Fitting a nanobody to the strands of a copper chaperone

How does a binder hold on to a surface with few large side chains to grip? The site here, on the copper chaperone PCu(A)C from Shimia, is made of strands and nearby loops rich in glycine, alanine and valine, with acidic and polar residues scattered among them. A nanobody has to cover those small residues while accommodating the charges and hydrogen-bonding groups beside them.

The target sequence is: MITRRAFILAGLATPLAAAAHDGHSHLPVTVAAEGRIVRGGGVVVTLTTFNSTHAPVTLSGVAVQGAEVTAFAPVLVAPGSVNEAEIHLGFQGDVPKSFFITLDFGDQGNGPVAVVM

The starting nanobody is: QVQLVESGGGLVQAGGSLRLSCAASERISSSYKMGWFRQAPGKEREFVAAIYATNGSTDYADSVKGRFTISRDNNKNTISLQMNSLKPEDTAVYYCAAANIFNGGFKPENIDHWGQGTQVTVSS

Here is the predicted structure of the unmutated complex.
Amino acid sequence: MITRRAFILAGLATPLAAAAHDGHSHLPVTVAAEGRIVRGGGVVVTLTTFNSTHAPVTLSGVAVQGAEVTAFAPVLVAPGSVNEAEIHLGFQGDVPKSFFITLDFGDQGNGPVAVVM
Amino acid sequence: QVQLVESGGGLVQAGGSLRLSCAASERISSSYKMGWFRQAPGKEREFVAAIYATNGSTDYADSVKGRFTISRDNNKNTISLQMNSLKPEDTAVYYCAAANIFNGGFKPENIDHWGQGTQVTVSS
């Protein structure tokens, strides 16, 4: 199955790769990601995060297949808070109709999120 | 293929300092993180510190926070680990590591490239 977020990498609120013992990565926060094409052909992804836990988490890294991350600052998401952050991408080819952004919260989790264009 | 080469290990008294370095044989892409793991005899290899290629953000194991500082040079081919206030418990082989963010968390099973390791020994 291509999984619910149905794709090859493992993120299952945002689904991904197939191997069961590899598991699917779990993100420490609830995330929605929306992208738009901007002047000059770049893409801006807006992440909305909700941290329903009792501990702060930090988004430390991001990566996108086929794109370079051209602007990104680490984001601290306090317990119980909602945050918005913008990530700037430059695709090496055409901008895909759909893609995933991999979010890295360090030791608190790592996984892909689908970007709605 | 990327090769990682560590240097700077040695013997030091408790309370002392050492600086480890790791040079990559070629430029590491922005989708990577680099860092350090360590392994004491009879223990599993454990995370020490990481630095992200994109923005230089850092992450540390709780046991080393405030004592160790990871950094990277301007050309991004070399990382360093400044280790201060060393304790006998820090005695281990220290390994440089690099992994693509796509592989998942910074854990031994997700590492793309390992260095050969450098011994750090902290005497009482």
């Amino acid at each position: 199955m291509i999984t619910r977020r149905a794709f090859i990498l493992a993120g299952l609120a945002t689904p991904l790769a197939a191997a069961a013992h590899d598991g699917h990565s779990h993100l420490p926060v609830t995330v929605a990601a929306e992208g738009r094409i901007v002047r000059g052909g770049g893409v801006v992804v807006t992440l909305t995060t909700f941290n329903s836990t009792h501990a702060p988490v930090t988004l430390s890294g991001v990566a996108v297949q086929g794109a370079e991350v051209t602007a990104f600052a680490p984001v601290l998401v306090a317990p119980g808070s909602v945050n918005e952050a913008e990530i700037h991408l430059g695709f090496q080819g055409d901008v895909p109709k759909s893609f995933f952004i991999t979010l890295d919260f360090g030791d608190q989790g790592n996984g892909p999120v689908a970007v709605v264009m | 293929q990327v090769q990682l080469v560590e240097s700077g290990g040695g013997l030091v008294q408790a309370g002392g300092s050492l600086r480890l370095s790791c040079a990559a044989s070629e430029r590491i892409s922005s989708s990577y993180k680099m860092g350090w793991f360590r392994q004491a005899p009879g223990k599993e290899r454990e995370f020490v510190a990481a630095i992200y290629a994109t923005n230089g953000s850092t992450d540390y194991a709780d046991s080393v926070k405030g004592r160790f500082t990871i950094s990277r040079d301007n050309n991004k081919n070399t990382i360093s680990l400044q280790m201060n206030s060393l304790k006998p418990e820090d005695t281990a082989v220290y390994y440089c590591a690099a992994a693509n963010i796509f592989n998942g968390g910074f854990k031994p099973e997700n590492i793309d490239h390992w260095g050969q390791g450098t011994q750090v020994t902290v005497s009482s």

Residues are numbered sequentially along each chain, not by an antibody scheme. Nothing here is measured in a lab: every structure and outcome is a computer prediction.

At the start, the binder's Lys33 in CDR1 forms a salt bridge with the target's Asp104, which also takes a hydrogen bond from Tyr52 in CDR2. From CDR3, Ile101 and Phe102 lie across the strand region around the target's Ala63. Each design mutates the binder and is compared with the reference, meaning the best design so far.

With F102Y, predicted affinity for the target decreases. The binder's Phe102 rests against the target's Ala63, Val64, Gln65 and Thr102, whereas tyrosine only grazes Ala63, Gln65 and Thr102 and loses Val64. The added hydroxyl may make the ring harder to seat on this patch. Phenylalanine stays.

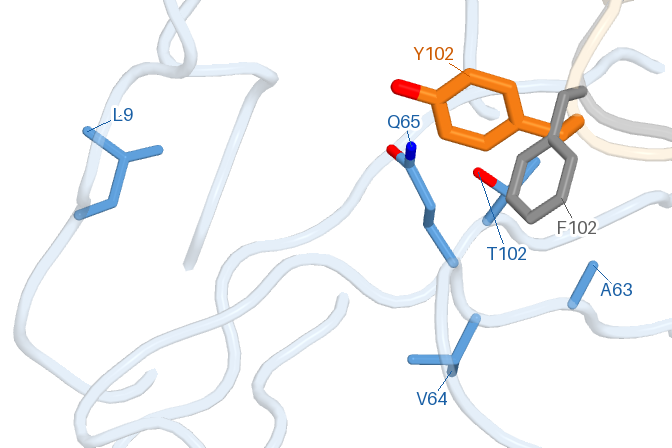
F102Y beside the target's Ala63, Val64, Gln65 and Thr102, with the old side chain in gray, the new one in orange and target residues in blue. Each close-up shows one of several predicted models, with close polar atoms joined by dashes; the text follows the consensus of the predictions, so the two can differ.

My read on the prediction for G104R is a probable loss in affinity. The binder's Gly104, in CDR3, only brushes the target's Asn110. Arginine reaches out to the target's Asp22 and forms a salt bridge, so the contacts alone don't explain the loss. One possibility is that the loop needs glycine's flexibility or small size more than it needs an ion pair. The reference is unchanged.

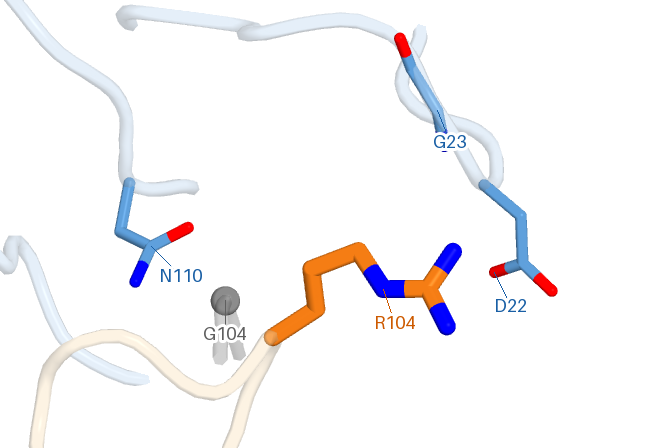
G104R with the target's Asp22, Gly23 and Asn110.

After D59W, the binder is expected to gain affinity over the reference. Its Asp59, in CDR2, sits close to the target's Asp107, placing like charges together. Tryptophan removes that pairing and lays a broad ring against the target's Gly106 and Asp107. Nearby, the binder's Lys33 settles against the target's Asp104, and Tyr52 adds a hydrogen bond to the backbone of Gly106. Charge relief and new packing could both contribute, and this mutation cannot separate them. The design becomes the reference.

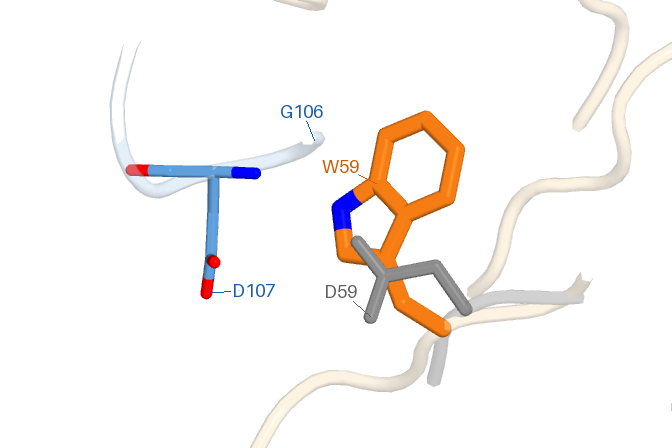
D59W with the target's Gly106 and Asp107.

Per the model, G104A probably impairs recognition of the target severely. In the new reference, the backbone of the binder's Gly104 hydrogen-bonds to the target's Asn110. With alanine, the model finds no binding arrangement it can trust. Since only a methyl group is added, I suspect a very tight space or a backbone shape that suits glycine. The mutation is dropped.

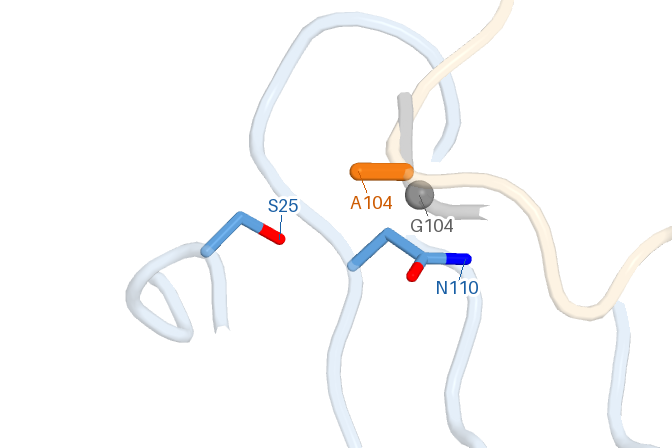
G104A with the target's Ser25 and Asn110.

Introduced into the reference, G104L produces a large predicted loss in binding. Leucine offers more nonpolar surface than alanine, but again the complex cannot be modelled reliably. Its bulk apparently does nothing to make up for disturbing the glycine that bonds to the target's Asn110, so glycine is kept.

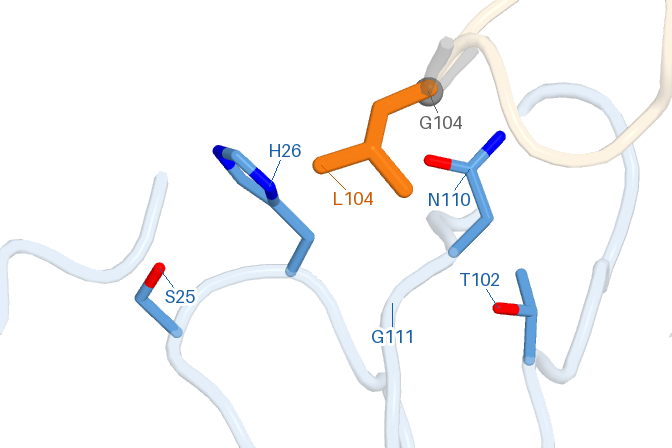
G104L with the target's Ser25, His26, Thr102, Asn110 and Gly111.

For F102Y, now alongside Trp59, the computed consequence is a large loss in complex formation. This time tyrosine sits against the target's Ala63, Gln65 and Thr102 and hydrogen-bonds to the backbone of Val64 and Gln65. But the binder's Lys33 loses its packing with the target's Asp104, and Trp59 its packing with Asp107. Satisfying the hydroxyl may pull the binder out of position elsewhere. Tyrosine is set aside again.

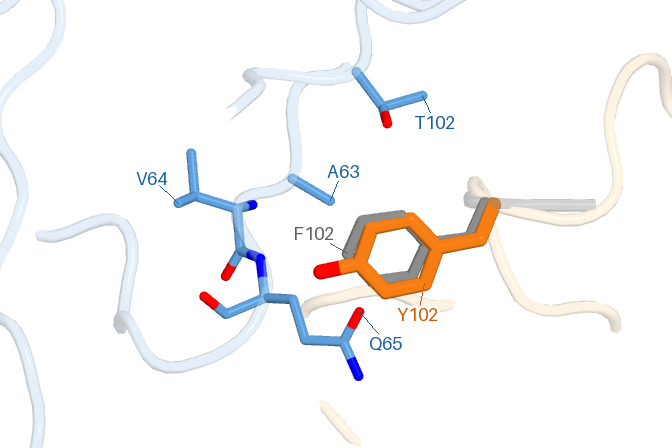
F102Y in the Trp59 background, with the target's Ala63, Val64, Gln65 and Thr102.

Modelled affinity following Y52F falls sharply. Phenylalanine still lies against the target's Ser60, Gly61 and Asp104, and it touches Gly106, but it cannot make tyrosine's hydrogen bonds to Asp104 and the Gly106 backbone. Because the ring keeps its contacts, the missing hydroxyl is the likely cause. The binder keeps Tyr52.

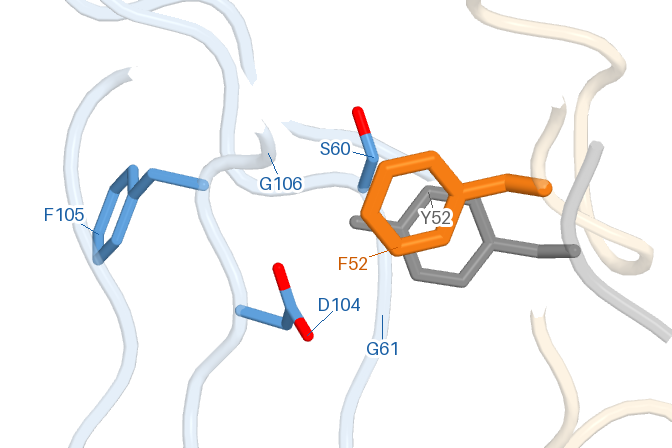
Y52F with the target's Ser60, Gly61, Asp104, Phe105 and Gly106.

I read the prediction for I101H as a steep drop in affinity. The binder's Ile101 covers the target's Gly61, Ala63, Thr102 and Asp104, while its backbone hydrogen-bonds to Asn110. Histidine leaves no dependable model of the complex. A flat, polar ring is plausibly a poor substitute for a branched hydrocarbon over these small residues, and isoleucine remains.

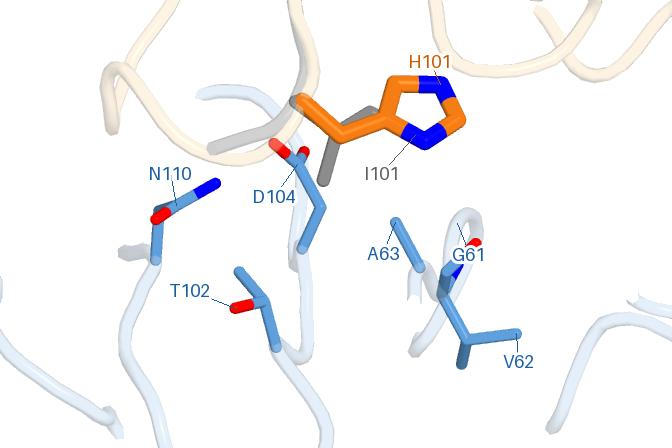
I101H laid onto the reference pose, with the target's Gly61, Val62, Ala63, Thr102, Asp104 and Asn110.

After G104N, the binder is predicted to fall far below the reference in affinity. Asparagine can often adopt backbone shapes otherwise typical of glycine, yet here the bond to the target's Asn110 gives way to an uncertain placement of the binder. That hints that room matters as well as backbone shape. Glycine stays.

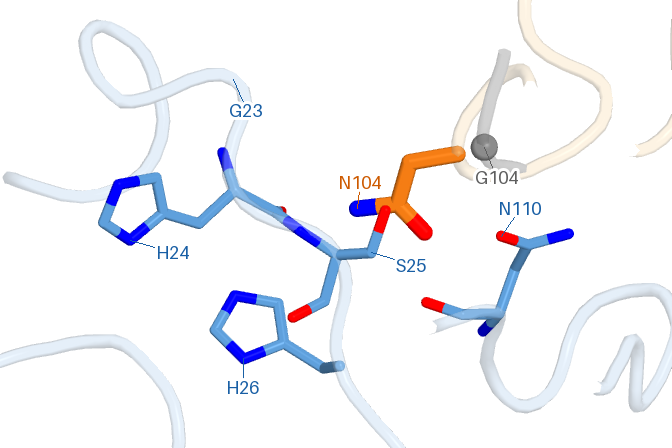
G104N laid onto the reference pose, with the target's Gly23, His24, Ser25, His26 and Asn110.

The model suggests that F102S greatly weakens recognition. Where phenylalanine spans the target's Ala63, Val64, Gln65 and Thr102, serine just skims Ala63 and Thr102. The binder's Ile101 picks up the target's Val62, but Lys33 loses its packing with Asp104. Serine is probably too small and polar to cover the patch, and it is not retained.

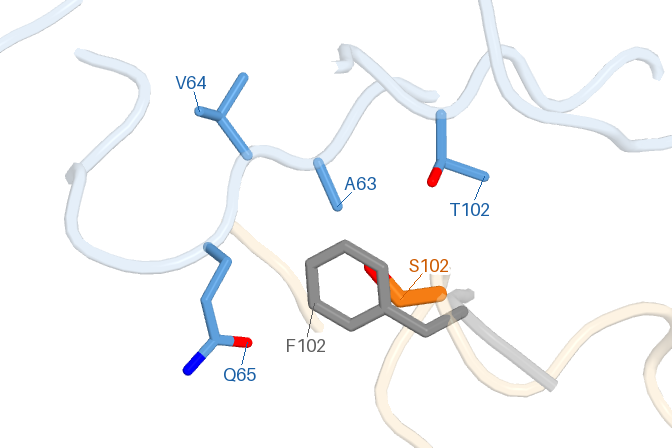
F102S with the target's Ala63, Val64, Gln65 and Thr102.

Placed in the reference, I101D causes a large loss in computed binding. No credible bound structure emerges, so there are no new contacts to inspect. Aspartate would replace isoleucine's nonpolar cover with a negative charge next to the target's Asp104, which is likely to be costly. The reference stands.

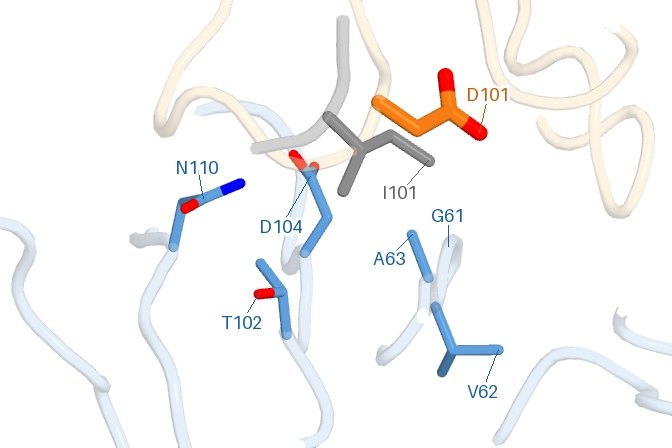
I101D laid onto the reference pose, with the target's Gly61, Val62, Ala63, Thr102, Asp104 and Asn110.

For F102L, the predicted consequence is a large gain in complex formation. Leucine keeps phenylalanine's contacts with the target's Ala63, Val64 and Gln65 but gives up Thr102, and the binder's Ile101 now reaches the target's Val62. That extra contact also appears with serine, so it cannot be the whole explanation. Leucine may be large enough to cover the patch yet compact enough to let the loop settle. This design becomes the reference.

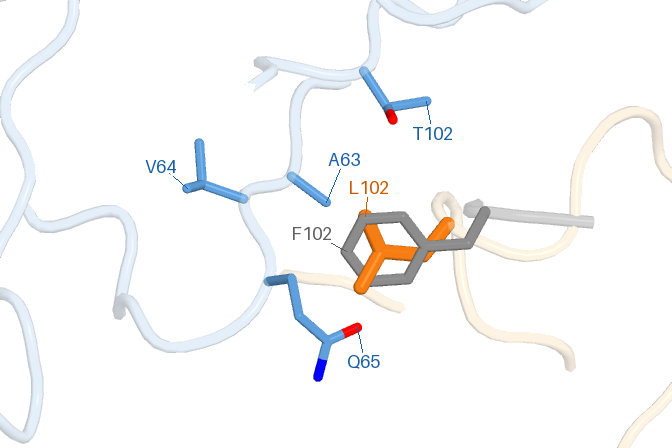
F102L with the target's Ala63, Val64, Gln65 and Thr102.

Predicted affinity increases with G105L. The binder's Gly105, in CDR3, makes only glancing contact with the target's Asn110. Leucine nestles against the target's Ser25, Gly109 and Asn110, and its backbone hydrogen-bonds to the backbone of Gly23. It seems to fill unused space and tie CDR3 to a neighboring target loop. The mutation joins Trp59 and Leu102 in the reference.

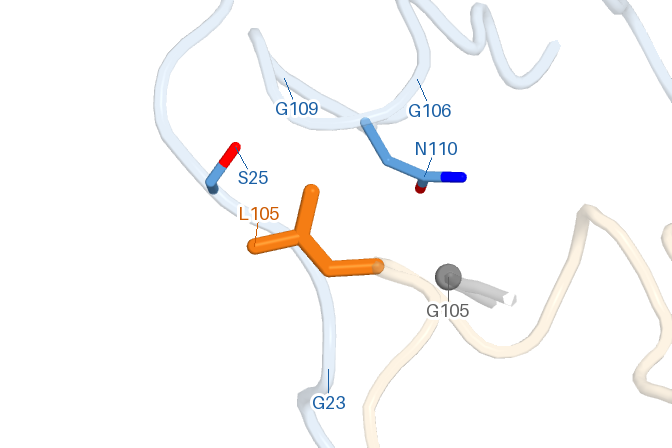
G105L with the target's Gly23, Ser25, Gly106, Gly109 and Asn110.

My read on the modelling of G104E is a heavy loss in affinity. Glutamate replaces the glycine whose backbone bonds to the target's Asn110, and the binder can no longer be placed with confidence. Small, greasy, polar and oppositely charged replacements all lose here, which points to a need for glycine itself. The mutation is discarded.

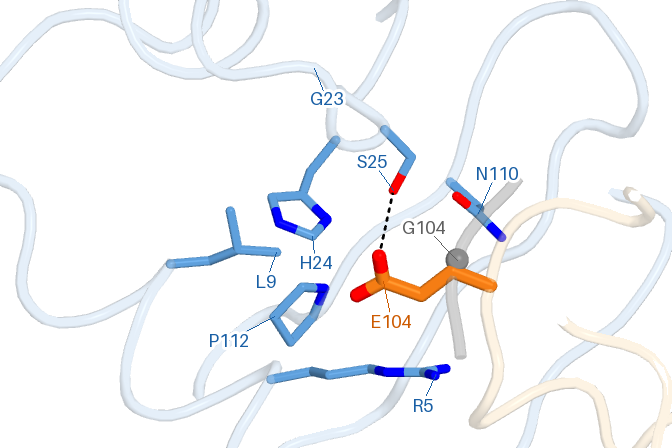
G104E with the target's Gly23, His24, Ser25, Asn110 and Pro112.

After I101Y, the binder is expected to have far less affinity than the reference. Ile101 now lies over the target's Gly61, Val62, Ala63 and Asp104, with its backbone bonded to Asn110, and tyrosine yields no trustworthy complex. As with histidine and aspartate, the shape and polarity probably mismatch this stretch of strand. Isoleucine is kept.

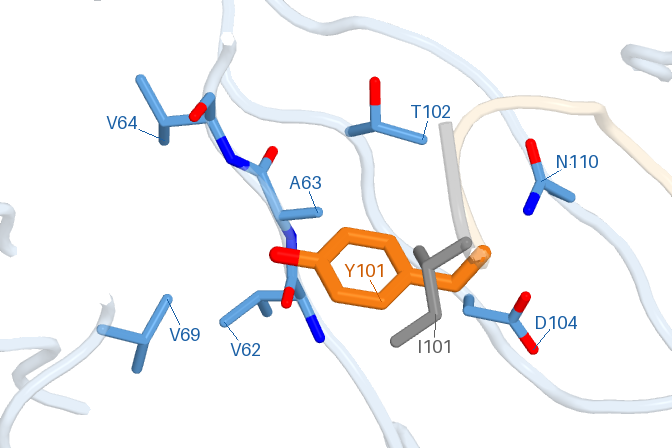
I101Y laid onto the reference pose, with the target's Val62, Ala63, Val64, Thr102, Asp104 and Asn110.

The best design overall combines D59W, F102L and G105L. It is predicted to bind far better than the starting nanobody, with a confidently modelled interface.

Its sequence is: QVQLVESGGGLVQAGGSLRLSCAASERISSSYKMGWFRQAPGKEREFVAAIYATNGSTWYADSVKGRFTISRDNNKNTISLQMNSLKPEDTAVYYCAAANILNGLFKPENIDHWGQGTQVTVSS

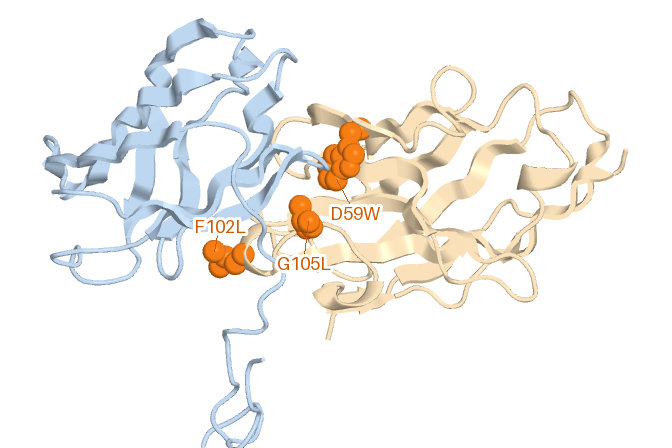
The whole final complex, with the target in pale blue, the binder in pale orange and the side chains that differ from the start as orange spheres.

For this target, the predictions favor aliphatic cover over the strand region from its Gly61 to Gln65, supplied by the binder's Ile101 and Leu102. They also favor polar partners for the target's Asp104: Tyr52 with its hydroxyl intact, alongside the Lys33 salt bridge. Lys33 is never varied, nor is Asn55, which bonds to the backbone of the target's Ser60, so their importance is inferred from structure alone. Beside the target's Gly106 and Asp107, binder position 59 does better with tryptophan than with a negative charge. Near the target's Asn110, the preference is for glycine at binder position 104 and leucine at 105.

The predictions argue against any tested side chain at binder position 104, against histidine, aspartate or tyrosine at 101, and against tyrosine or serine at 102. They also warn that a new salt bridge or hydrogen bond need not improve a design.